Researcher: The target is a bacterial cache domain-containing protein, possibly just one domain of it: MNKAADLINRKGKEAFQEFRVKGSEWFHGTTYLFVYDMNSKVLLNPAFPAREGTMVTGQKDANGKLFHDALIETAADKGSGWVDYMFPKPGQSTPSHKWTYVKSVKIDGEAGLVGSGFYPD

The starting binder is a nanobody, numbered sequentially along its chain: QVQLVESGGGLVQAEGSLRLSCLVSGDIFSRALLGWYRQAPGKQREFVARITPNGVPSYADSVRGRFTISKDNSKKTLYLQMGSLQPEDTAVYYCRLYYLESYWGQGTQVTVSS

Co-folded model of the target and the binder:
């Protein structure tokens, strides 16, 4: 996570090209990075590209958790931390339990967050 | 340098209303995530309301429908309109600005008597 955040802080959105490369350290199996701005706009999600450009404020997971708000609050309040929620694995539509580590970043001069997680099951 | 100053707190009867203001110095107001938090004696600080840079509000379940967060970018002022106040709303209310890091006000006391 620290390596990805450092790349974003240095290169802004230009870092996203590396993160989209399937088979790389950034995007393989169920591992991928995502990036939001502080308006809850999805700036990067290579596992679910149709989500890019959408606003996700107020969306709930399968258990009713406002998980996007929890990710933003964790980044804003603590700078980084873990959040769990229900979210589909790449290529699936059925939600699975996910643990995401989120870290605050600067993206071309604007505040945002970068996250990556794993599915324990 | 960013400074936040809350005002508008006070003593109010149950079912009453108050409007809090938070005046922010500095140039980043319109680009920041802004919010209100509160802390009752002996409790941890809790989220009340948040507004995104483009004006989309979010609320804690305990205040939804009673409180309204808003902002005026030209005045660099964040507001919290509090209605239908109850004794459990008694707390020190803090405004928060987040832009790469968080800035907090010193707080304003709200006391709701039954």

Where is the site?

Modeller: On the target, it spans helix residues D69, I72, E73, A75 and A76, strand residues S40, S104 to K106 and E110 to L113, and loop residues M38, N39, M55, T57 and G109. Every structure and binding outcome here is computed rather than measured. The starting nanobody has no reliable pose.

Researcher: Is R to Y at position 31, in the nanobody's CDR1, an upgrade?

Modeller: No, a predicted downgrade. Neither design can be placed on the target with confidence, so contacts cannot explain it. The starting design remains the incumbent, our best so far.

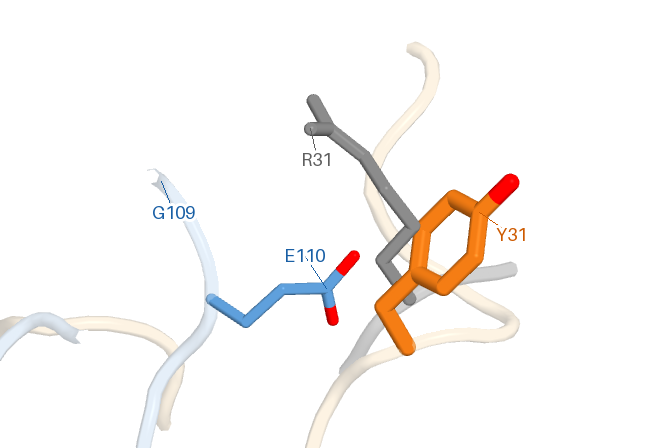
R to Y at position 31 is shown with target G109 and E110, with the old side chain gray, the new one orange and target residues blue. Each close-up shows one of several predicted models, with close polar atoms joined by dashes; the text counts only contacts that most of the models share.

Researcher: Would ordering L to R at position 33 give me a better binder?

Modeller: Yes, a better binder is predicted, and it becomes the incumbent. A definite pose emerges, with this CDR1 arginine resting against target M38 and I72 and hydrogen-bonding to S40 and the M38 backbone. It seems to fit this patch better than leucine, though packing and hydrogen bonding cannot be told apart as causes.

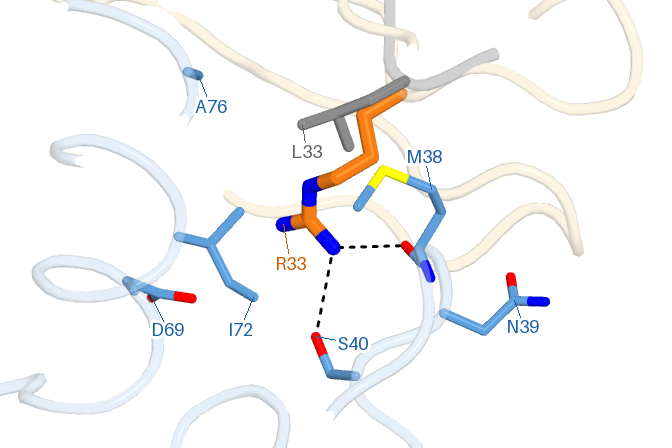
L to R at position 33 is shown with target M38, S40 and I72.

Researcher: Does R back to L at position 33, with L to F at position 100, strengthen binding?

Modeller: No, predicted binding weakens greatly. The pose becomes uncertain, leaving neither R33's contacts nor the packing of CDR3's L100 against target K106 and A111. The reversion is a plausible cause, but phenylalanine may contribute.

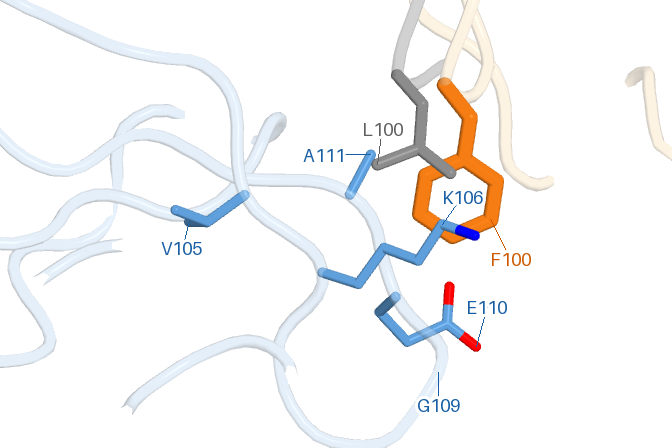
L to F at position 100 is shown with target V105, K106 and A111.

Researcher: Is R to A at position 31, with R to L at position 33, an upgrade?

Modeller: No, a large predicted downgrade, again without a dependable pose. The incumbent's R31 forms a salt bridge with target E110, so this variant probably removes two CDR1 anchors at once.

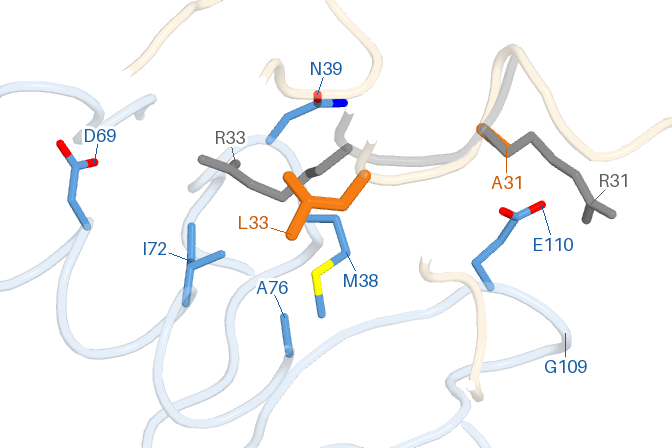
R to A at position 31 and R to L at position 33 are shown with target M38, I72 and E110.

Researcher: Would Y to W at position 99 give me a better binder?

Modeller: Yes, a better predicted binder, and the new incumbent. The CDR3 tyrosine packs against target E110 and A111 and hydrogen-bonds to E110 and the G109 and A111 backbones. Tryptophan gives up those bonds and lies across all three residues, suggesting that broad coverage matters more here.

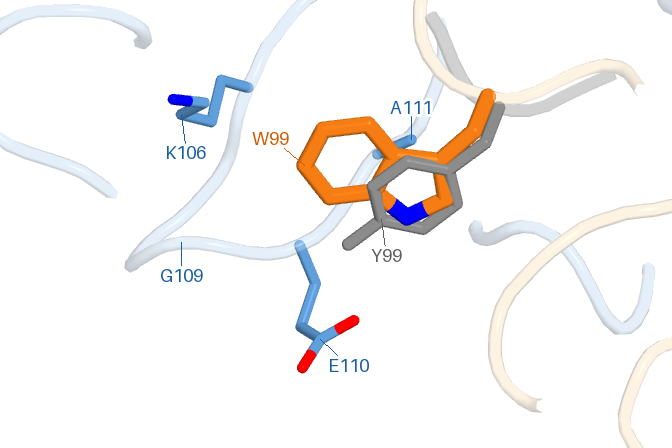
Y to W at position 99 is shown with target G109, E110 and A111.

Researcher: Does R to L at position 96 bring stronger binding?

Modeller: No, modelled binding weakens. R96, in CDR3, forms salt bridges with target E73 and D77, whereas leucine finds no lasting contact. The nanobody's framework Y37 also loses its hydrogen bond to E73. A hydrocarbon side chain apparently offers this acidic patch little.

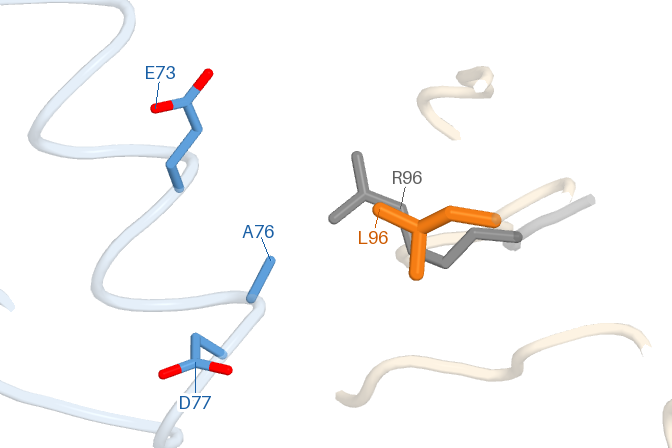
R to L at position 96 is shown with target E73 and D77.

Researcher: Is Y to W at position 98, with L to F at position 100, an upgrade?

Modeller: No, a steep predicted downgrade. W98 keeps tyrosine's packing against target M38, A75 and A76 and adds I72, but loses the hydrogen bond to S104. F100 still meets target K106 and A111 while trading V105 for E110. Either larger side chain could be responsible.

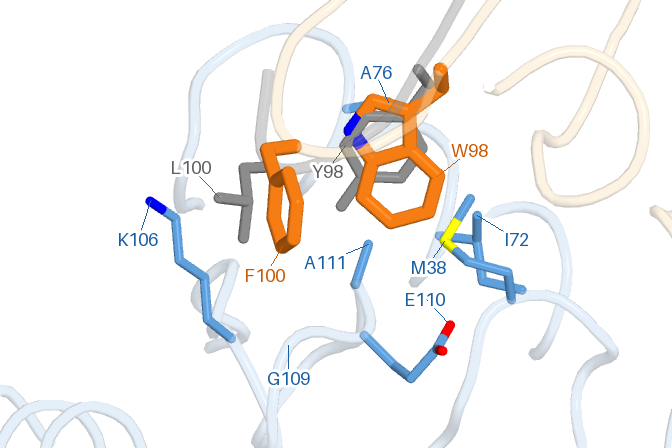
Y to W at position 98 and L to F at position 100 are shown with target M38, I72, K106 and A111.

Researcher: Would R to Y at position 96, with S to R at position 102, give me a better binder?

Modeller: No, a roughly equivalent one is predicted, so the incumbent stays. Y96 loses both salt bridges and only grazes target E73. Also in CDR3, R102 replaces serine's hydrogen bond to the target A76 backbone with packing against A76 and a salt bridge to E73. The nanobody's R31 gains packing against target E110. The relocated positive charge may offset the losses.

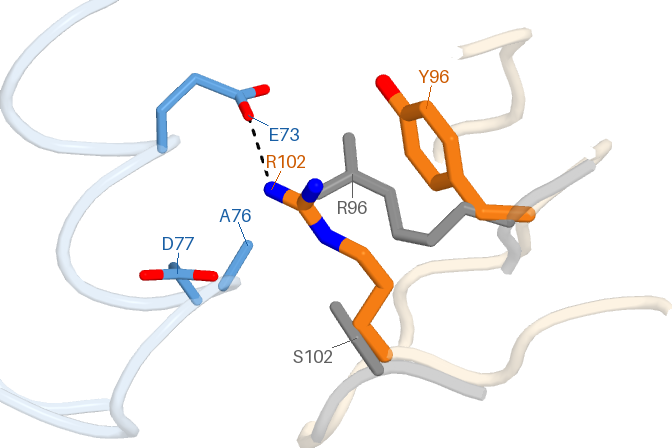
R to Y at position 96 and S to R at position 102 are shown with target E73, A76 and D77.

Researcher: Does R to A at position 31, with S to L at position 102, strengthen binding?

Modeller: No, computed binding weakens sharply, and no clear pose remains. Alanine cannot reproduce R31's salt bridge to target E110 or hydrogen bond to the G109 backbone, and leucine lacks serine's hydroxyl for target A76. Their shares of the loss are unresolved.

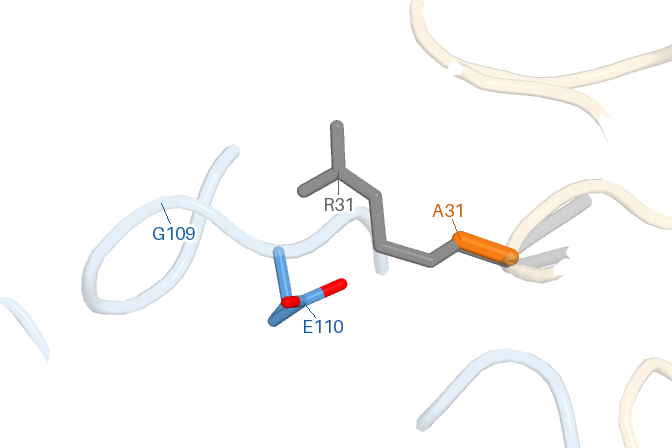
R to A at position 31, laid onto the earlier design's pose, is shown with target G109 and E110.

Researcher: Is R to K at position 31 an upgrade?

Modeller: No, a predicted downgrade. Lysine packs against target E110 and keeps the salt bridge, but loses the G109 backbone hydrogen bond. Arginine's branched tip has more hydrogen-bond donors, so charge alone seems insufficient to replace it.

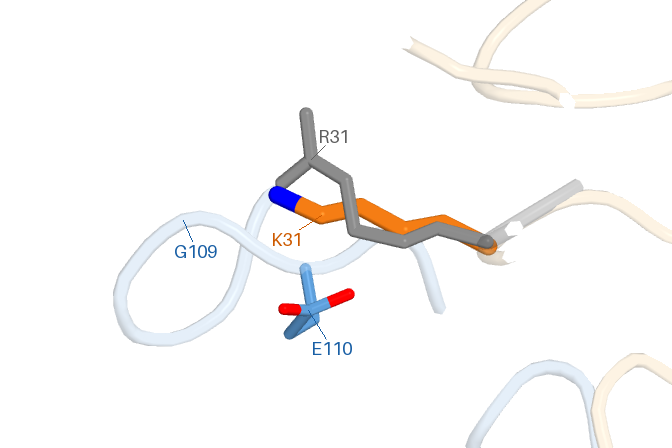
R to K at position 31 is shown with target G109 and E110.

Researcher: Would ordering S to D at position 102 give me a better binder?

Modeller: No, a far worse binder is expected. Where serine bonds to the target A76 backbone, aspartate leaves no trustworthy pose. Its negative charge may be repelled by target E73 and D77.

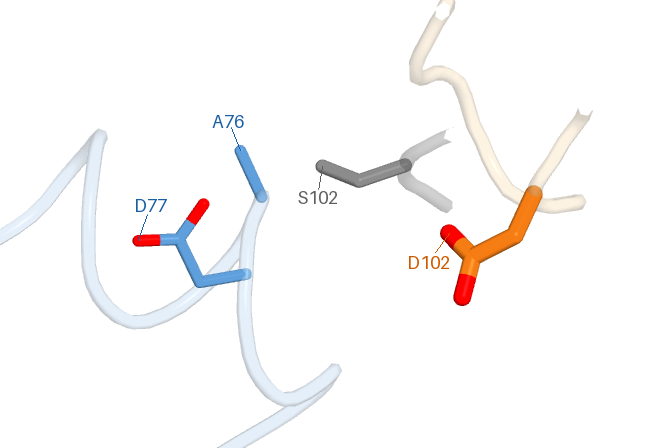
S to D at position 102 is shown with target A76 and D77.

Researcher: Does T to I at position 52, with W to K at position 99, bring stronger binding?

Modeller: No, predicted binding is much weaker, and the pose is unresolved. T52, in CDR2, only brushes target M38 and N39, while W99 covers target G109 to A111. Losing the ring could be costly, but neither substitution is isolated.

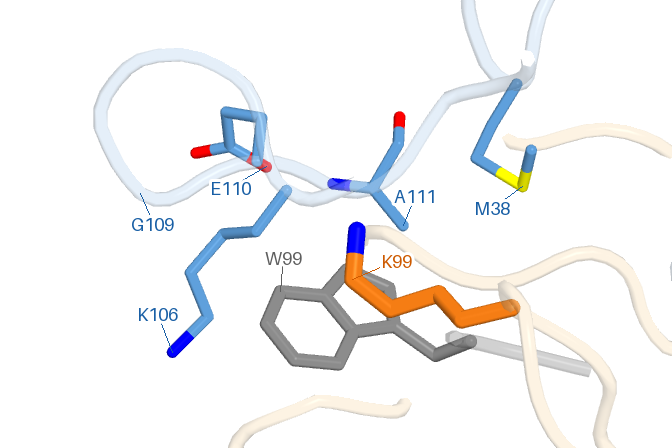
W to K at position 99, laid onto the earlier design's pose, is shown with target K106, E110 and A111.

Researcher: Is T to Q at position 52 an upgrade?

Modeller: Yes, a predicted upgrade, and it is carried forward. Threonine's glancing contact gives way to packing against target N39 and T57, with hydrogen bonds to S40, T57 and the N39 backbone. Glutamine's extra length probably brings its amide within reach of this polar patch.

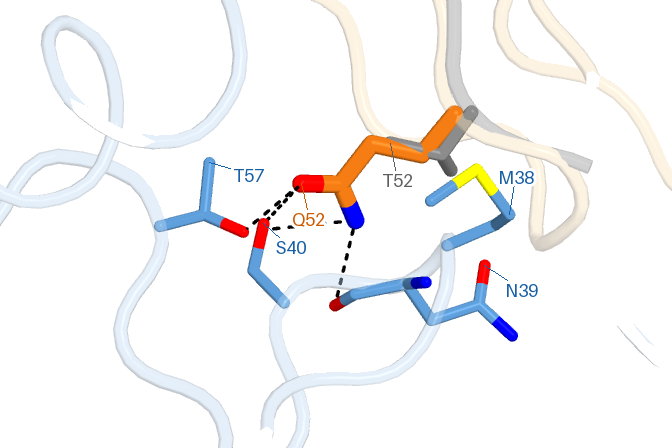
T to Q at position 52 is shown with target N39, S40 and T57.

Researcher: Would S to I at position 102 give me a better binder?

Modeller: No, a much worse one is predicted. Isoleucine touches target A76 but loses the hydrogen bond to its backbone. Elsewhere, R33 loses its bond to target S40, Y98 its packing against target A75, and L100 its backbone bond to target S104. The branched side chain may shift how the nanobody sits.

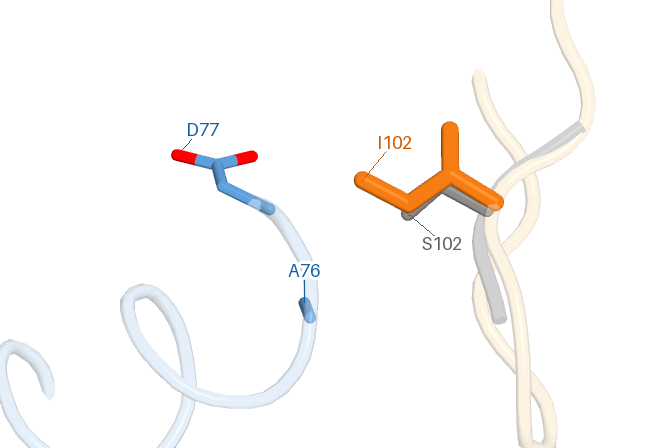
S to I at position 102 is shown with target A76 and D77.

Researcher: Does R to I at position 33, with S to T at position 58, strengthen binding?

Modeller: Yes, stronger binding is predicted, and both substitutions join the incumbent. I33 gives up arginine's hydrogen bonds but still packs against target M38 and I72. T58, in CDR2, skims target D69 as well as T57. The nanobody's Y37 and L100 gain packing against target E73 and V105, respectively. Hydrogen bonds at 33 thus look dispensable in this background, though neither substitution earns sole credit. The contacts do not explain why leucine fares differently in earlier designs.

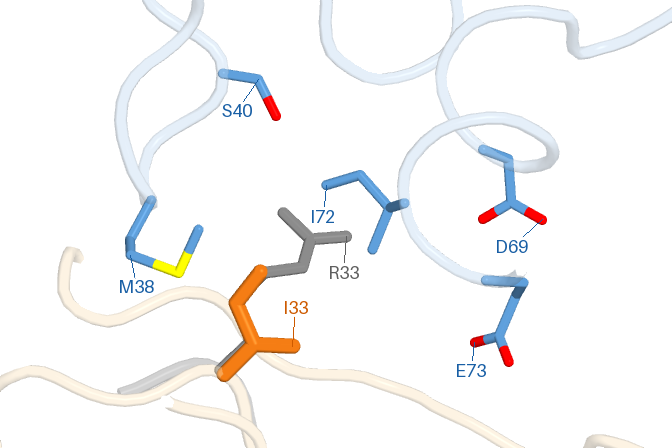
R to I at position 33 is shown with target M38, S40 and I72.

Researcher: Is Y to R at position 98 an upgrade?

Modeller: No, a large predicted downgrade. Arginine keeps contact with target A76 and forms a salt bridge to E73, but abandons M38, A75 and S104. R96 gains a bridge to target D77, yet Y37 loses its packing against target E73, and L100 its contacts with target S104 and V105. The added charge pairs apparently cannot replace tyrosine's fit.

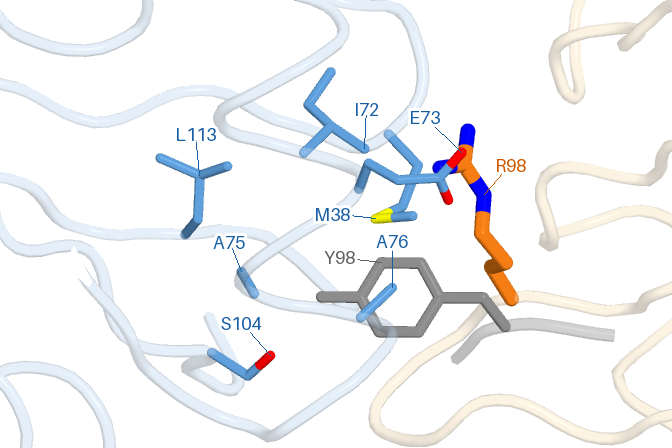
Y to R at position 98 is shown with target M38, E73, A76 and S104.

Researcher: Would Y to W at position 98 alone give me a better binder?

Modeller: No, a worse binder is predicted. Tryptophan again adds target I72 to the packing and loses the S104 hydrogen bond, while the nanobody's L100 slips off target V105. Tyrosine's smaller ring and hydroxyl seem better matched here.

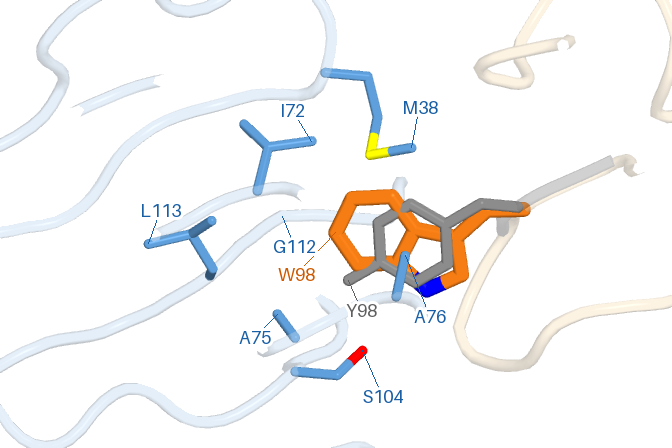
Y to W at position 98 is shown with target M38, I72 and S104.

Researcher: Which design is best overall?

Modeller: The one carrying L to I at position 33, T to Q at position 52, S to T at position 58 and Y to W at position 99. It has a confidently modelled interface and is predicted to bind far better than the start: QVQLVESGGGLVQAEGSLRLSCLVSGDIFSRAILGWYRQAPGKQREFVARIQPNGVPTYADSVRGRFTISKDNSKKTLYLQMGSLQPEDTAVYYCRLYWLESYWGQGTQVTVSS

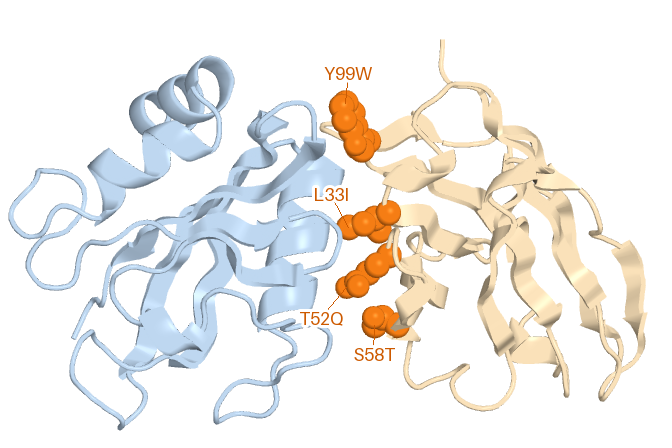
The whole final complex is shown with the target pale blue, the binder pale orange and side chains that differ from the start as orange spheres.

Researcher: What does this target want from a binder?

Modeller: The predictions favor a closely fitted CDR3. Tyrosine at 98 covers target M38, A75 and A76 and bonds to S104. Tryptophan at 99 spreads over target K106, E110 and A111, while leucine at 100 meets target V105, K106 and A111 and bonds to S104 through its own backbone. Small, polar serine at 102 holds the target A76 backbone.

They also favor arginines facing the target's acids: R31 at E110, R96 at E73, and the unvaried R50 at D69 and E73, with framework Y37 also engaging E73. Position 33 calls for packing against target M38 and I72, here by isoleucine with T58 present. Position 52 suits a long polar side chain reaching target N39, S40 and T57, supported by the nanobody's P53, N54 and V56.

The predictions disfavor lysine at 31, leucine at 96, arginine or tryptophan at 98, and aspartate or isoleucine at 102, and no design with leucine at 33 reaches a reliable pose.